Target, an excisionase family DNA binding domain-containing protein from Selenomonas (possibly one domain of it): MLYEQKILLTVKEFAKVSGLGETCIRNLVRVDGFPVLKNGRKYMIHRQAADKWLEEQAKGTGGHRAAV

Starting antibody Fv: VH: QVQLVQSGAEVKKPGASVKVSCKASGYTFTSYGINWVRQAPGQGLEWMGWIDPGSGDTDYAQKVQGRVTMTADTSTSTAYMDLRSLRSDDTAVYYCAREGHPASEDGRQVWGQGTTVTVSS VL: DIVMTQTPLSLSVTPGQPASISCKSSQSLVDSDGFITLEWYLQKPGQPPQLLIYEGSFRASGVPDRFSGSGSGTDFTLKISRVEAEDVGIYYCMQGLETPSTFGQGTKVEIK

Structure prediction before any mutation:
Amino acid sequence: MLYEQKILLTVKEFAKVSGLGETCIRNLVRVDGFPVLKNGRKYMIHRQAADKWLEEQAKGTGGHRAAV
Amino acid sequence: QVQLVQSGAEVKKPGASVKVSCKASGYTFTSYGINWVRQAPGQGLEWMGWIDPGSGDTDYAQKVQGRVTMTADTSTSTAYMDLRSLRSDDTAVYYCAREGHPASEDGRQVWGQGTTVTVSS
Amino acid sequence: DIVMTQTPLSLSVTPGQPASISCKSSQSLVDSDGFITLEWYLQKPGQPPQLLIYEGSFRASGVPDRFSGSGSGTDFTLKISRVEAEDVGIYYCMQGLETPSTFGQGTKVEIK
């Protein structure tokens, strides 16, 4: 599996590359501004934008945002 | 501001075809999928299919496979549903609906007003 | 196809009273990413359907908090804590797990 090379990831794929739990990521895709597309029936996460988004959230909350 | 405006009512005979249009405005047409859903008189909702206007990819309900073609014209921001070999049980109101992210106000699901198609001898 | 079964099919409610609608699916609606692919729609008289609840329990933007969804797997419930005149119409559950998407038969809610 070469998920690291994909631009758009499913929740399951992003969990594998990010180290975040699937439940956490399912909550994140419902947060306004999280970089996700809904392609038909599936959420597809833009990997690089999601990494940047998470970095900016951690700076804004002193690193406690991940408690979602 | 996001709108889907459908073509007017149609009366057809069995065996004919109908092409319903769904003109989109107020958003980037190629960024959201379009579903087609119909409702026979006094009956519930029936999903017919889906199109990605950006790629032209489609997915159809098996019940109408072979009789339906869904297309999108990006130059006019208009989706079309062409249903052929009409039967009396195709009498329904036909809706187009834009997919969306339902938590987002700007990306919410939007429905057209519906197009009544009557198939009678 | 996934069969969606609603009960009751008709409901007559005194204004201000609660209402509850059940929806059962012929198989689990949890997808491969763990999302519940169940939606609730309201179709008011003379209008197209409108989305109320997505993913089993989340209210769509602009939907009043008197609407709530619950359930998992195959059993789902829509509740209206206090029915108002504007809530009259036909309520549908829908599964988005598999093609074709399928709807329940509808539940007509009226004010008595």

The site spans helical residues Val11, Lys12, Arg26, Val29 and Arg30 and a stretch of strand and loop from Val36 to Tyr43. Target residues carry no prefix, whereas H: and L: mark the antibody's heavy and light chains, each numbered sequentially. Initially, CDR-L1 lies against Val11, Lys12, Arg26 and Lys42, CDR-L2 meets Arg30, and CDR-L3 meets Arg41, while the heavy chain reaches Val29, Gly40 and Tyr43.

All structures and outcomes are computed predictions, untested by experiment. Each mutant is built on and compared with the reference, the best design up to that point.

## Mutant 1

The L:Pro100 to Thr variant is predicted to bind more strongly than the starting design. Proline in CDR-L3 only grazes Arg41, and threonine makes no stable target contact, so direct contacts do not explain the gain. Removing the proline ring may let the loop settle more favorably. The substitution is kept.

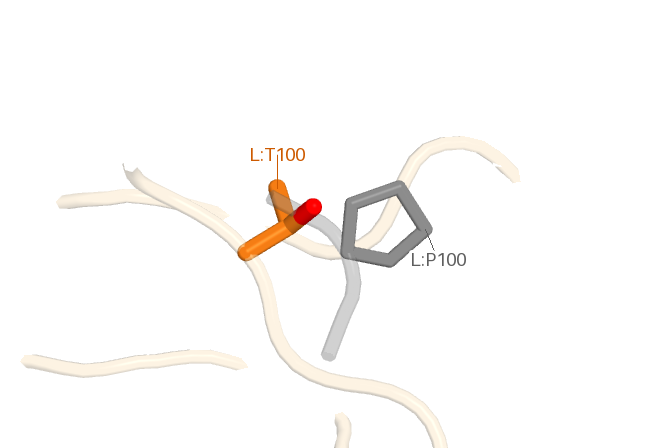
L:Pro100 to Thr, with the old side chain gray and the new one orange; target residues, blue in close-ups, are too distant to appear here. These views use one predicted model apiece and draw its polar contacts as dashes; a bond that most other predictions lack is treated as absent in the text.

## Mutant 2

H:Ser31 to Thr probably makes no difference to predicted binding. Either residue at this CDR-H1 position just brushes Leu37, suggesting that the added methyl group finds little to pack against. The reference is unchanged.

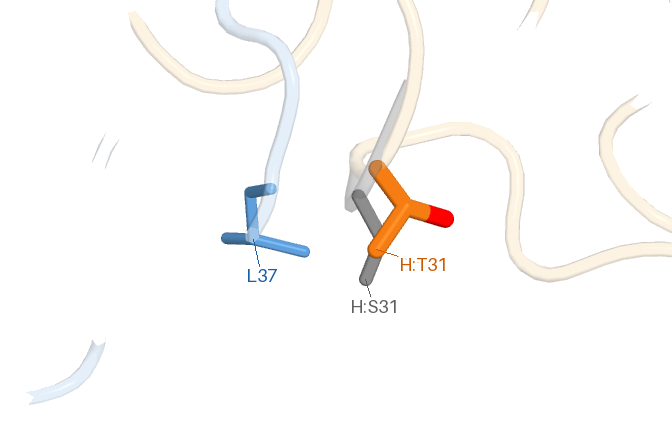
H:Ser31 to Thr beside target Leu37.

## Mutant 3

With H:Asp52 to Glu and L:Gly34 to Tyr, modelled recognition of the target is poorer. Both acids in CDR-H2 make only marginal contact with Asn39. In CDR-L1, tyrosine packs against Arg26, which glycine scarcely reaches. The loop may need glycine's backbone freedom more than extra packing, although the two effects cannot be separated. Neither substitution is kept.

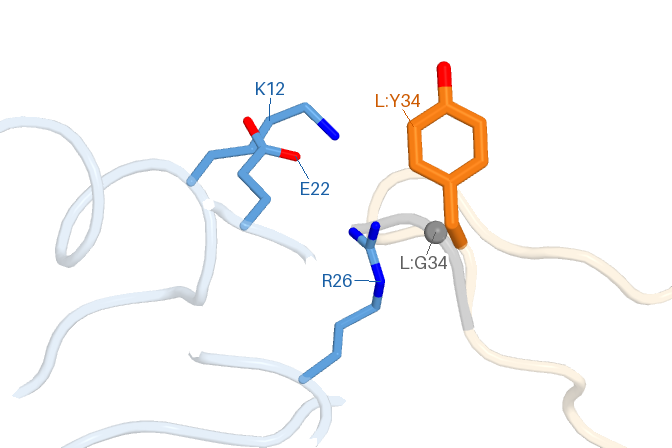
L:Gly34 to Tyr with target Lys12, Glu22 and Arg26.

## Mutant 4

Combining H:Asp52 to Pro with L:Gly96 to Ser strengthens predicted binding. Proline gives up a faint contact with Asn39, and serine in CDR-L3 skims Arg41 much as glycine does in the reference. These contacts reveal neither the cause nor the substitution responsible. Both join L:Thr100 in the new reference.

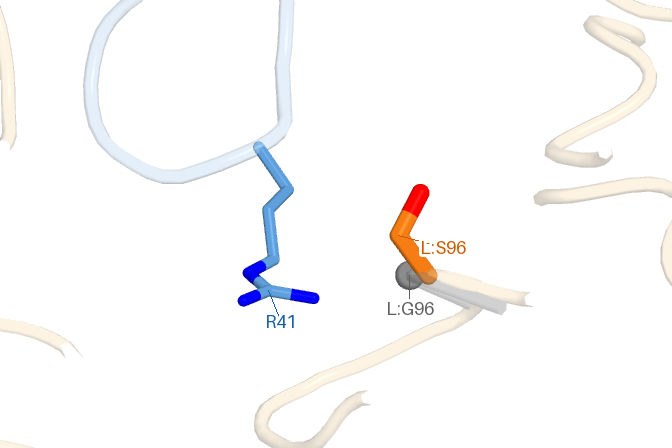
L:Gly96 to Ser near target Arg41.

## Mutant 5

Relative to the reference, L:Phe35 to Pro with L:Glu98 to Trp is expected to strongly disfavor complex formation. L:Phe35 normally rests on Val11, Arg26, Val29 and Tyr43, whereas L:Glu98 is at the fringe of Arg41. The mutant cannot be placed reliably on the target, so its contacts are unknown. Loss of the aromatic ring is a plausible cause, perhaps compounded by proline's backbone constraint. The pair is discarded.

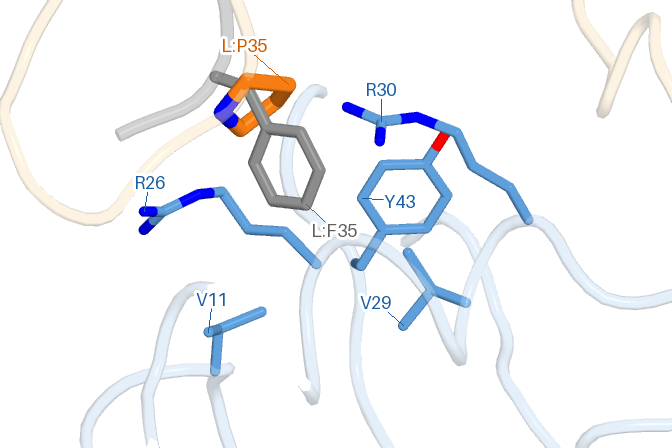
L:Phe35 to Pro, overlaid on the reference pose, with target Val11, Arg26, Val29, Arg30 and Tyr43.

## Mutant 6

The L:Ser32 to Ile variant is predicted to bind less strongly than the reference. The backbone hydrogen bond to Lys12 survives, and isoleucine adds packing on that residue, but the hydrogen bond to Lys42 disappears. A small polar side chain apparently suits this position between lysines better than a branched hydrocarbon. Serine stays.

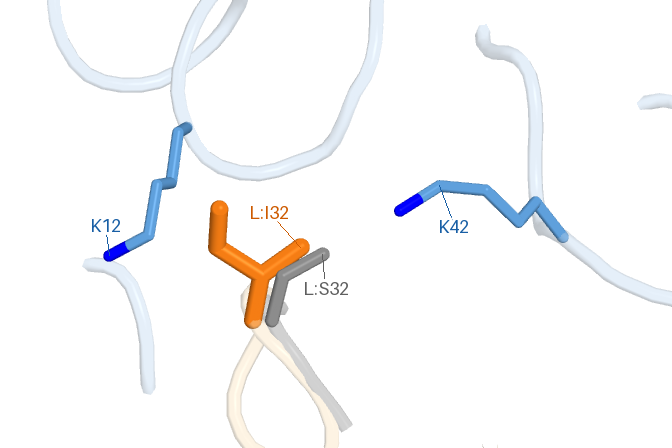
L:Ser32 to Ile with target Lys12 and Lys42.

## Mutant 7

Together, H:Trp50 to Gln, H:Glu99 to Asp, H:Ala103 to Val and L:Ser101 to Gln probably impair binding, as computed. H:Gln50 loses the packing of tryptophan on Gly40, whose lack of a side chain lets a flat ring approach closely. L:Gln101 loses serine's hydrogen bond to Arg41. H:Asp99 remains peripheral and H:Val103 meets Arg30 as alanine does, so the lost contacts are the likelier causes. The reference stands.

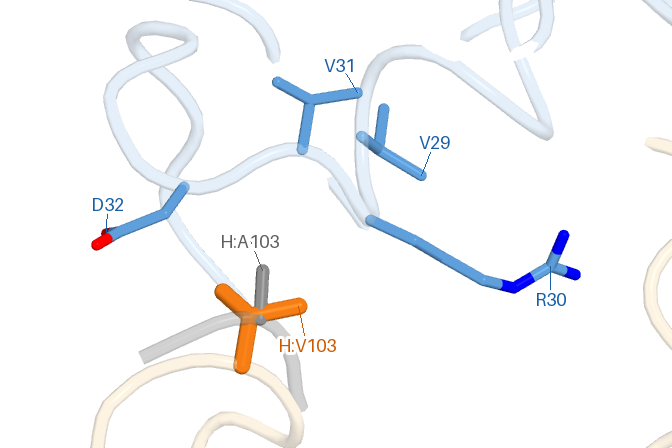
H:Ala103 to Val with target Val29, Arg30, Val31 and Asp32.

## Mutant 8

In the L:Thr99 to Pro variant, predicted recognition of the target is intact. Both residues only graze Arg41. Elsewhere, L:Ser96 gains a backbone hydrogen bond to Arg41, L:Glu98 packs against that arginine, and H:Glu99 against Gly40. These additions bring no clear net benefit, and threonine is retained.

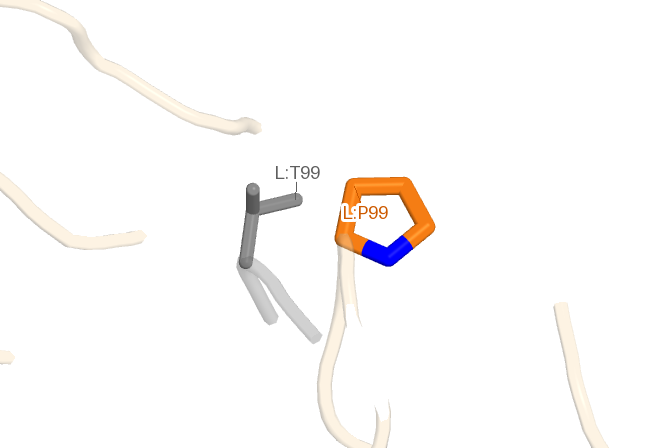
L:Thr99 to Pro, with no target residue near enough to be drawn.

## Mutant 9

L:Gly34 to Tyr with L:Glu55 to Leu greatly weakens modelled binding. Tyrosine again lies against Arg26. Leucine in CDR-L2 preserves packing on Tyr43 but cannot supply glutamate's salt bridge to Arg30 or its hydrogen bond to Tyr43. A new salt bridge between L:Glu39 and Lys38 does not make up the difference. The drop exceeds that of mutant 3, which also carries L:Tyr34, suggesting that the carboxylate of L:Glu55 matters. Both substitutions are dropped.

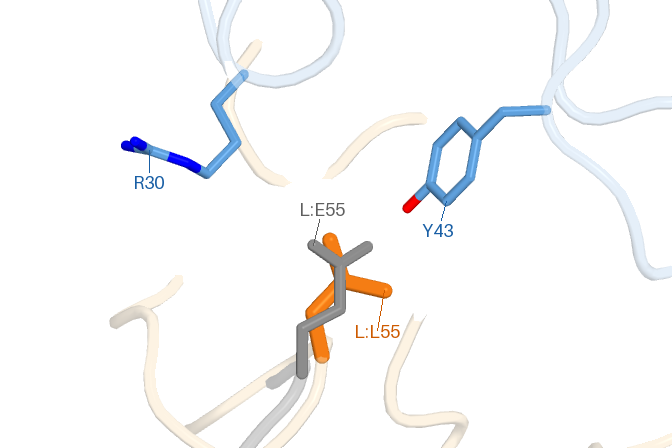
L:Glu55 to Leu with target Arg30 and Tyr43.

## Mutant 10

The combination of H:Trp50 to Ser, H:His101 to Met, L:Gly34 to Trp and L:Thr99 to Tyr is predicted to strongly disfavor complex formation. H:Ser50 forfeits the packing on Gly40. H:His101, hydrogen bonded to the Val36 backbone in the reference, gives way to a methionine lying on Lys38 and Tyr43. L:Trp34 packs against Arg26, while nearby L:Ser32 loses its backbone hydrogen bond to Lys12, perhaps because the added bulk displaces CDR-L1.

L:Tyr99 and L:Glu98 gain backbone hydrogen bonds to Arg41, and H:Glu99 gains packing on Gly40, evidently without offsetting the losses. Nothing is carried forward.

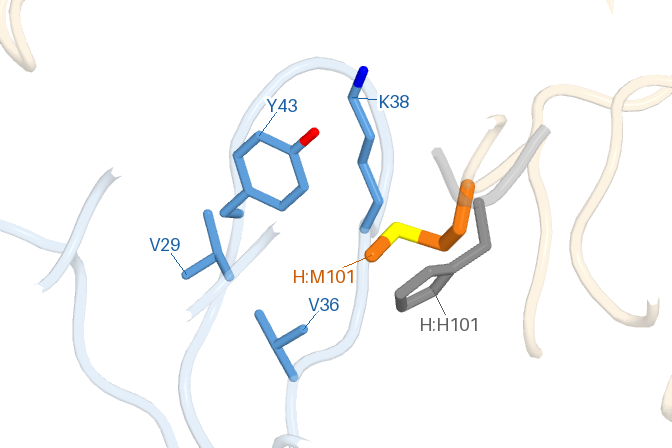
H:His101 to Met with target Val29, Val36, Lys38 and Tyr43.

## Mutant 11

The variant carrying H:Tyr32 to His, H:Ala103 to Pro, H:Ser104 to Thr and L:Phe58 to Tyr is expected to bind about as strongly as the reference. H:His32 has no stable contact, H:Pro103 packs against Arg30 and H:Thr104 brushes Asp32, each like its predecessor. L:Tyr58 keeps the ring on Arg30 and adds a hydrogen bond, which may merely replace one to water. The reference is retained.

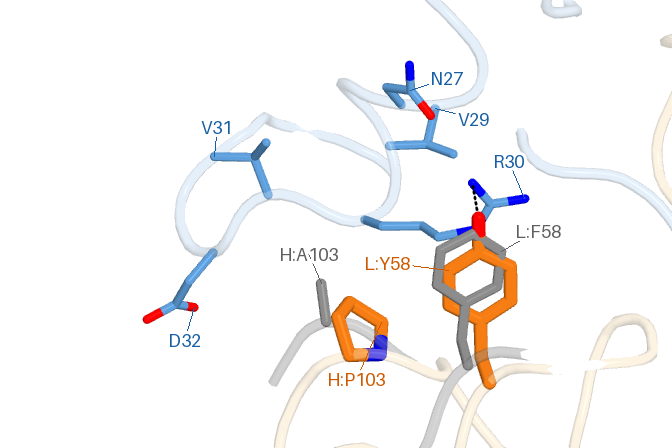
L:Phe58 to Tyr and H:Ala103 to Pro with target Asn27 and Val29 through Asp32.

## Mutant 12

H:Trp50 to Glu, L:Ser32 to Glu, L:Phe35 to Tyr and L:Ser101 to Glu are together computed to impair binding severely. No dependable pose emerges. The original residues provide packing on Gly40 and the patch around Val29, along with hydrogen bonds to Lys42 and Arg41. Although the site is basic, added negative charge seems unable to replace that fit. The set is rejected, with no single cause identified.

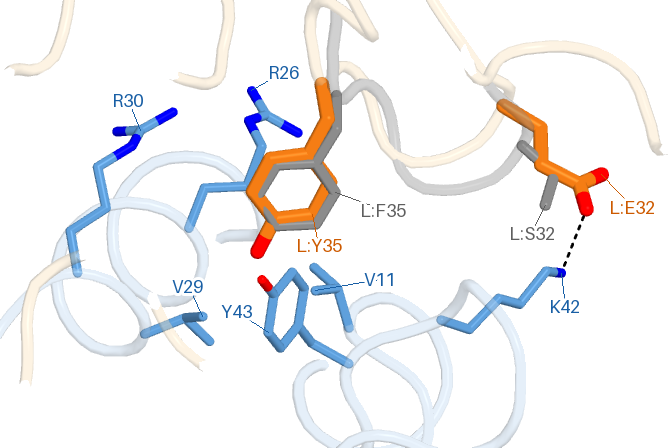
L:Phe35 to Tyr and L:Ser32 to Glu with target Val11, Arg26, Val29, Arg30, Lys42 and Tyr43.

## Mutant 13

With H:Asn35 to Ser, H:Ala103 to Val, L:Thr100 to Glu and L:Ser101 to Asp, predicted recognition is far poorer. Contacts at the heavy chain positions are unchanged. L:Asp101 turns a hydrogen bond with Arg41 into a salt bridge, and L:Asp33 gains a hydrogen bond to the Val11 backbone. However, L:Glu100 lacks the backbone hydrogen bond to Arg41 that threonine makes in the current reference. Adjacent acids may repel each other and distort CDR-L3. None of the substitutions is kept.

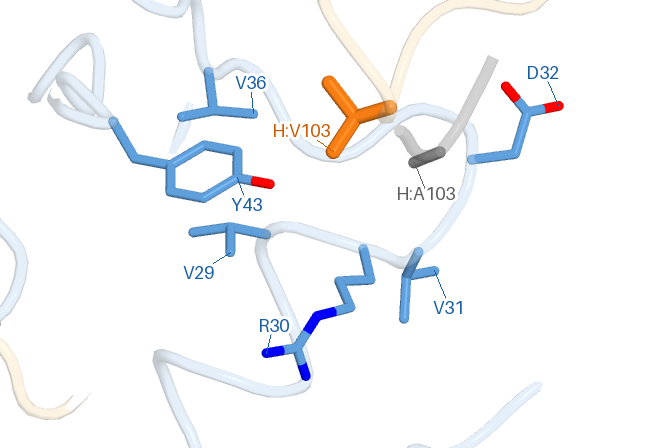
H:Ala103 to Val with target Val29 through Asp32, Val36 and Tyr43.

## Mutant 14

Introducing H:Gly100 to Trp, H:His101 to Ile, L:Phe35 to Leu and L:Phe58 to Gln greatly weakens predicted binding. H:Trp100, like glycine, hardly reaches Lys38, and H:Ile101 trades the hydrogen bond to Val36 for packing on Leu37 and Lys38. L:Gln58 still meets Arg30. L:Leu35 holds Arg26 and Tyr43 but loses Val11 and Val29, so leucine may be too small to span the patch.

H:Pro102 gains packing on Arg30 and L:Asp31 a salt bridge with Lys42, but these do not rescue the mutant. The reference stands.

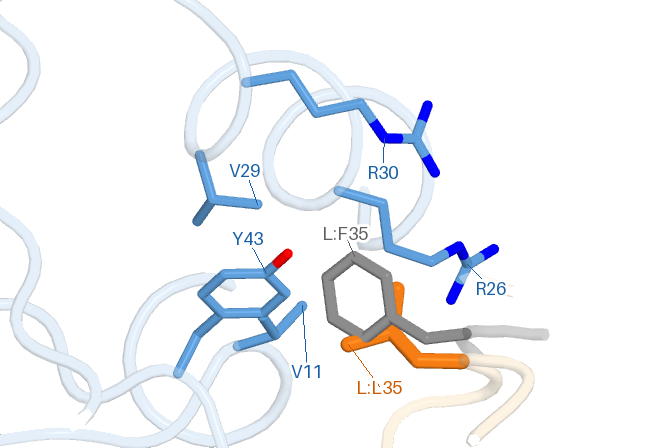
L:Phe35 to Leu with target Val11, Arg26, Val29, Arg30 and Tyr43.

## Mutant 15

Relative to the reference, H:Pro52 to Asn, H:Gly100 to Met, H:Ala103 to Phe and L:Thr37 to Met are predicted to strongly favor complex formation. Whereas alanine sits on Arg30, H:Phe103 packs across Val36, Leu37, Lys38 and Tyr43 and forms a backbone-to-backbone hydrogen bond with Gly33. L:Met37 packs against Arg41, where threonine has no stable contact. H:Asn52 stays off the target and H:Met100 only grazes Lys38.

Elsewhere, H:Pro102 now rests on Arg30 and L:Glu98 gains a backbone hydrogen bond to Arg41, although H:Glu105 approaches the like-charged Asp32. The new nonpolar packing plausibly drives the gain, but no substitution is isolated. All four are kept.

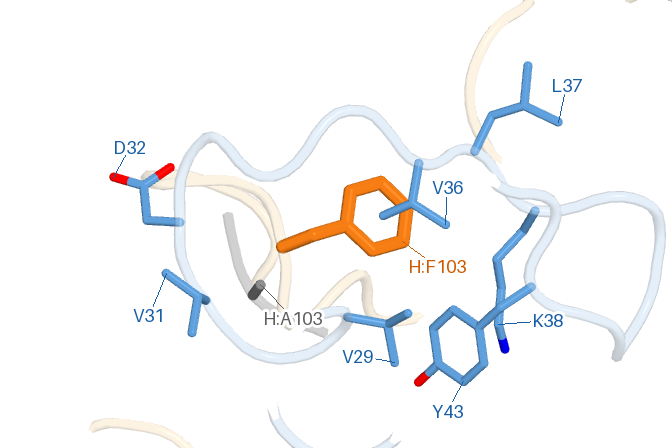
H:Ala103 to Phe with target Val29, Val31, Asp32, Val36, Leu37, Lys38 and Tyr43.

## Final design and target preferences

Mutant 15 is the best design overall and is predicted to bind far better than the start, with a confidently modelled interface. It differs from the start by H:Asp52 to Asn, H:Gly100 to Met, H:Ala103 to Phe, L:Thr37 to Met, L:Gly96 to Ser and L:Pro100 to Thr.

Final sequence: VH: QVQLVQSGAEVKKPGASVKVSCKASGYTFTSYGINWVRQAPGQGLEWMGWINPGSGDTDYAQKVQGRVTMTADTSTSTAYMDLRSLRSDDTAVYYCAREMHPFSEDGRQVWGQGTTVTVSS VL: DIVMTQTPLSLSVTPGQPASISCKSSQSLVDSDGFIMLEWYLQKPGQPPQLLIYEGSFRASGVPDRFSGSGSGTDFTLKISRVEAEDVGIYYCMQSLETTSTFGQGTKVEIK

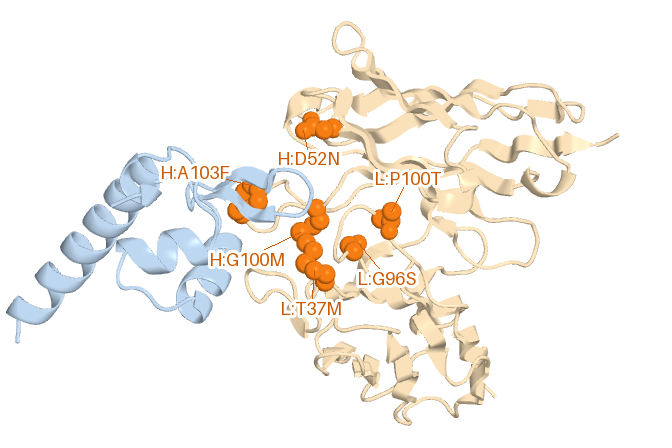
The final complex, with the target pale blue, the antibody pale orange and side chains that differ from the start as orange spheres.

The predictions favor aromatic packing surrounded by well-placed polar groups, though most positional preferences are inferred from combined substitutions. L:Phe35 covers Val11, Arg26, Val29 and Tyr43, H:Phe103 covers the strand from Val36 to Lys38, and H:Trp50 lies on Gly40. Arg30 is served by the carboxylate of L:Glu55 and a ring at L:58, either Phe or Tyr. Lys42 pairs with the acids L:Asp31 and L:Asp33 and with the small, polar L:Ser32. Arg41 is held by L:Ser101 and the CDR-L3 backbone, with packing from L:Met37 and L:Ser96, and Thr is preferred to Pro at L:100.

The predictions argue against bulky rings at L:34, a hydrophobic replacement for L:Ser32 or L:Glu55, and the tested replacements of L:Phe35, H:Trp50, H:His101 and L:Ser101. Despite the many lysines and arginines in the site, they favor preserving existing hydrogen bonds and extending nonpolar packing over adding further acids.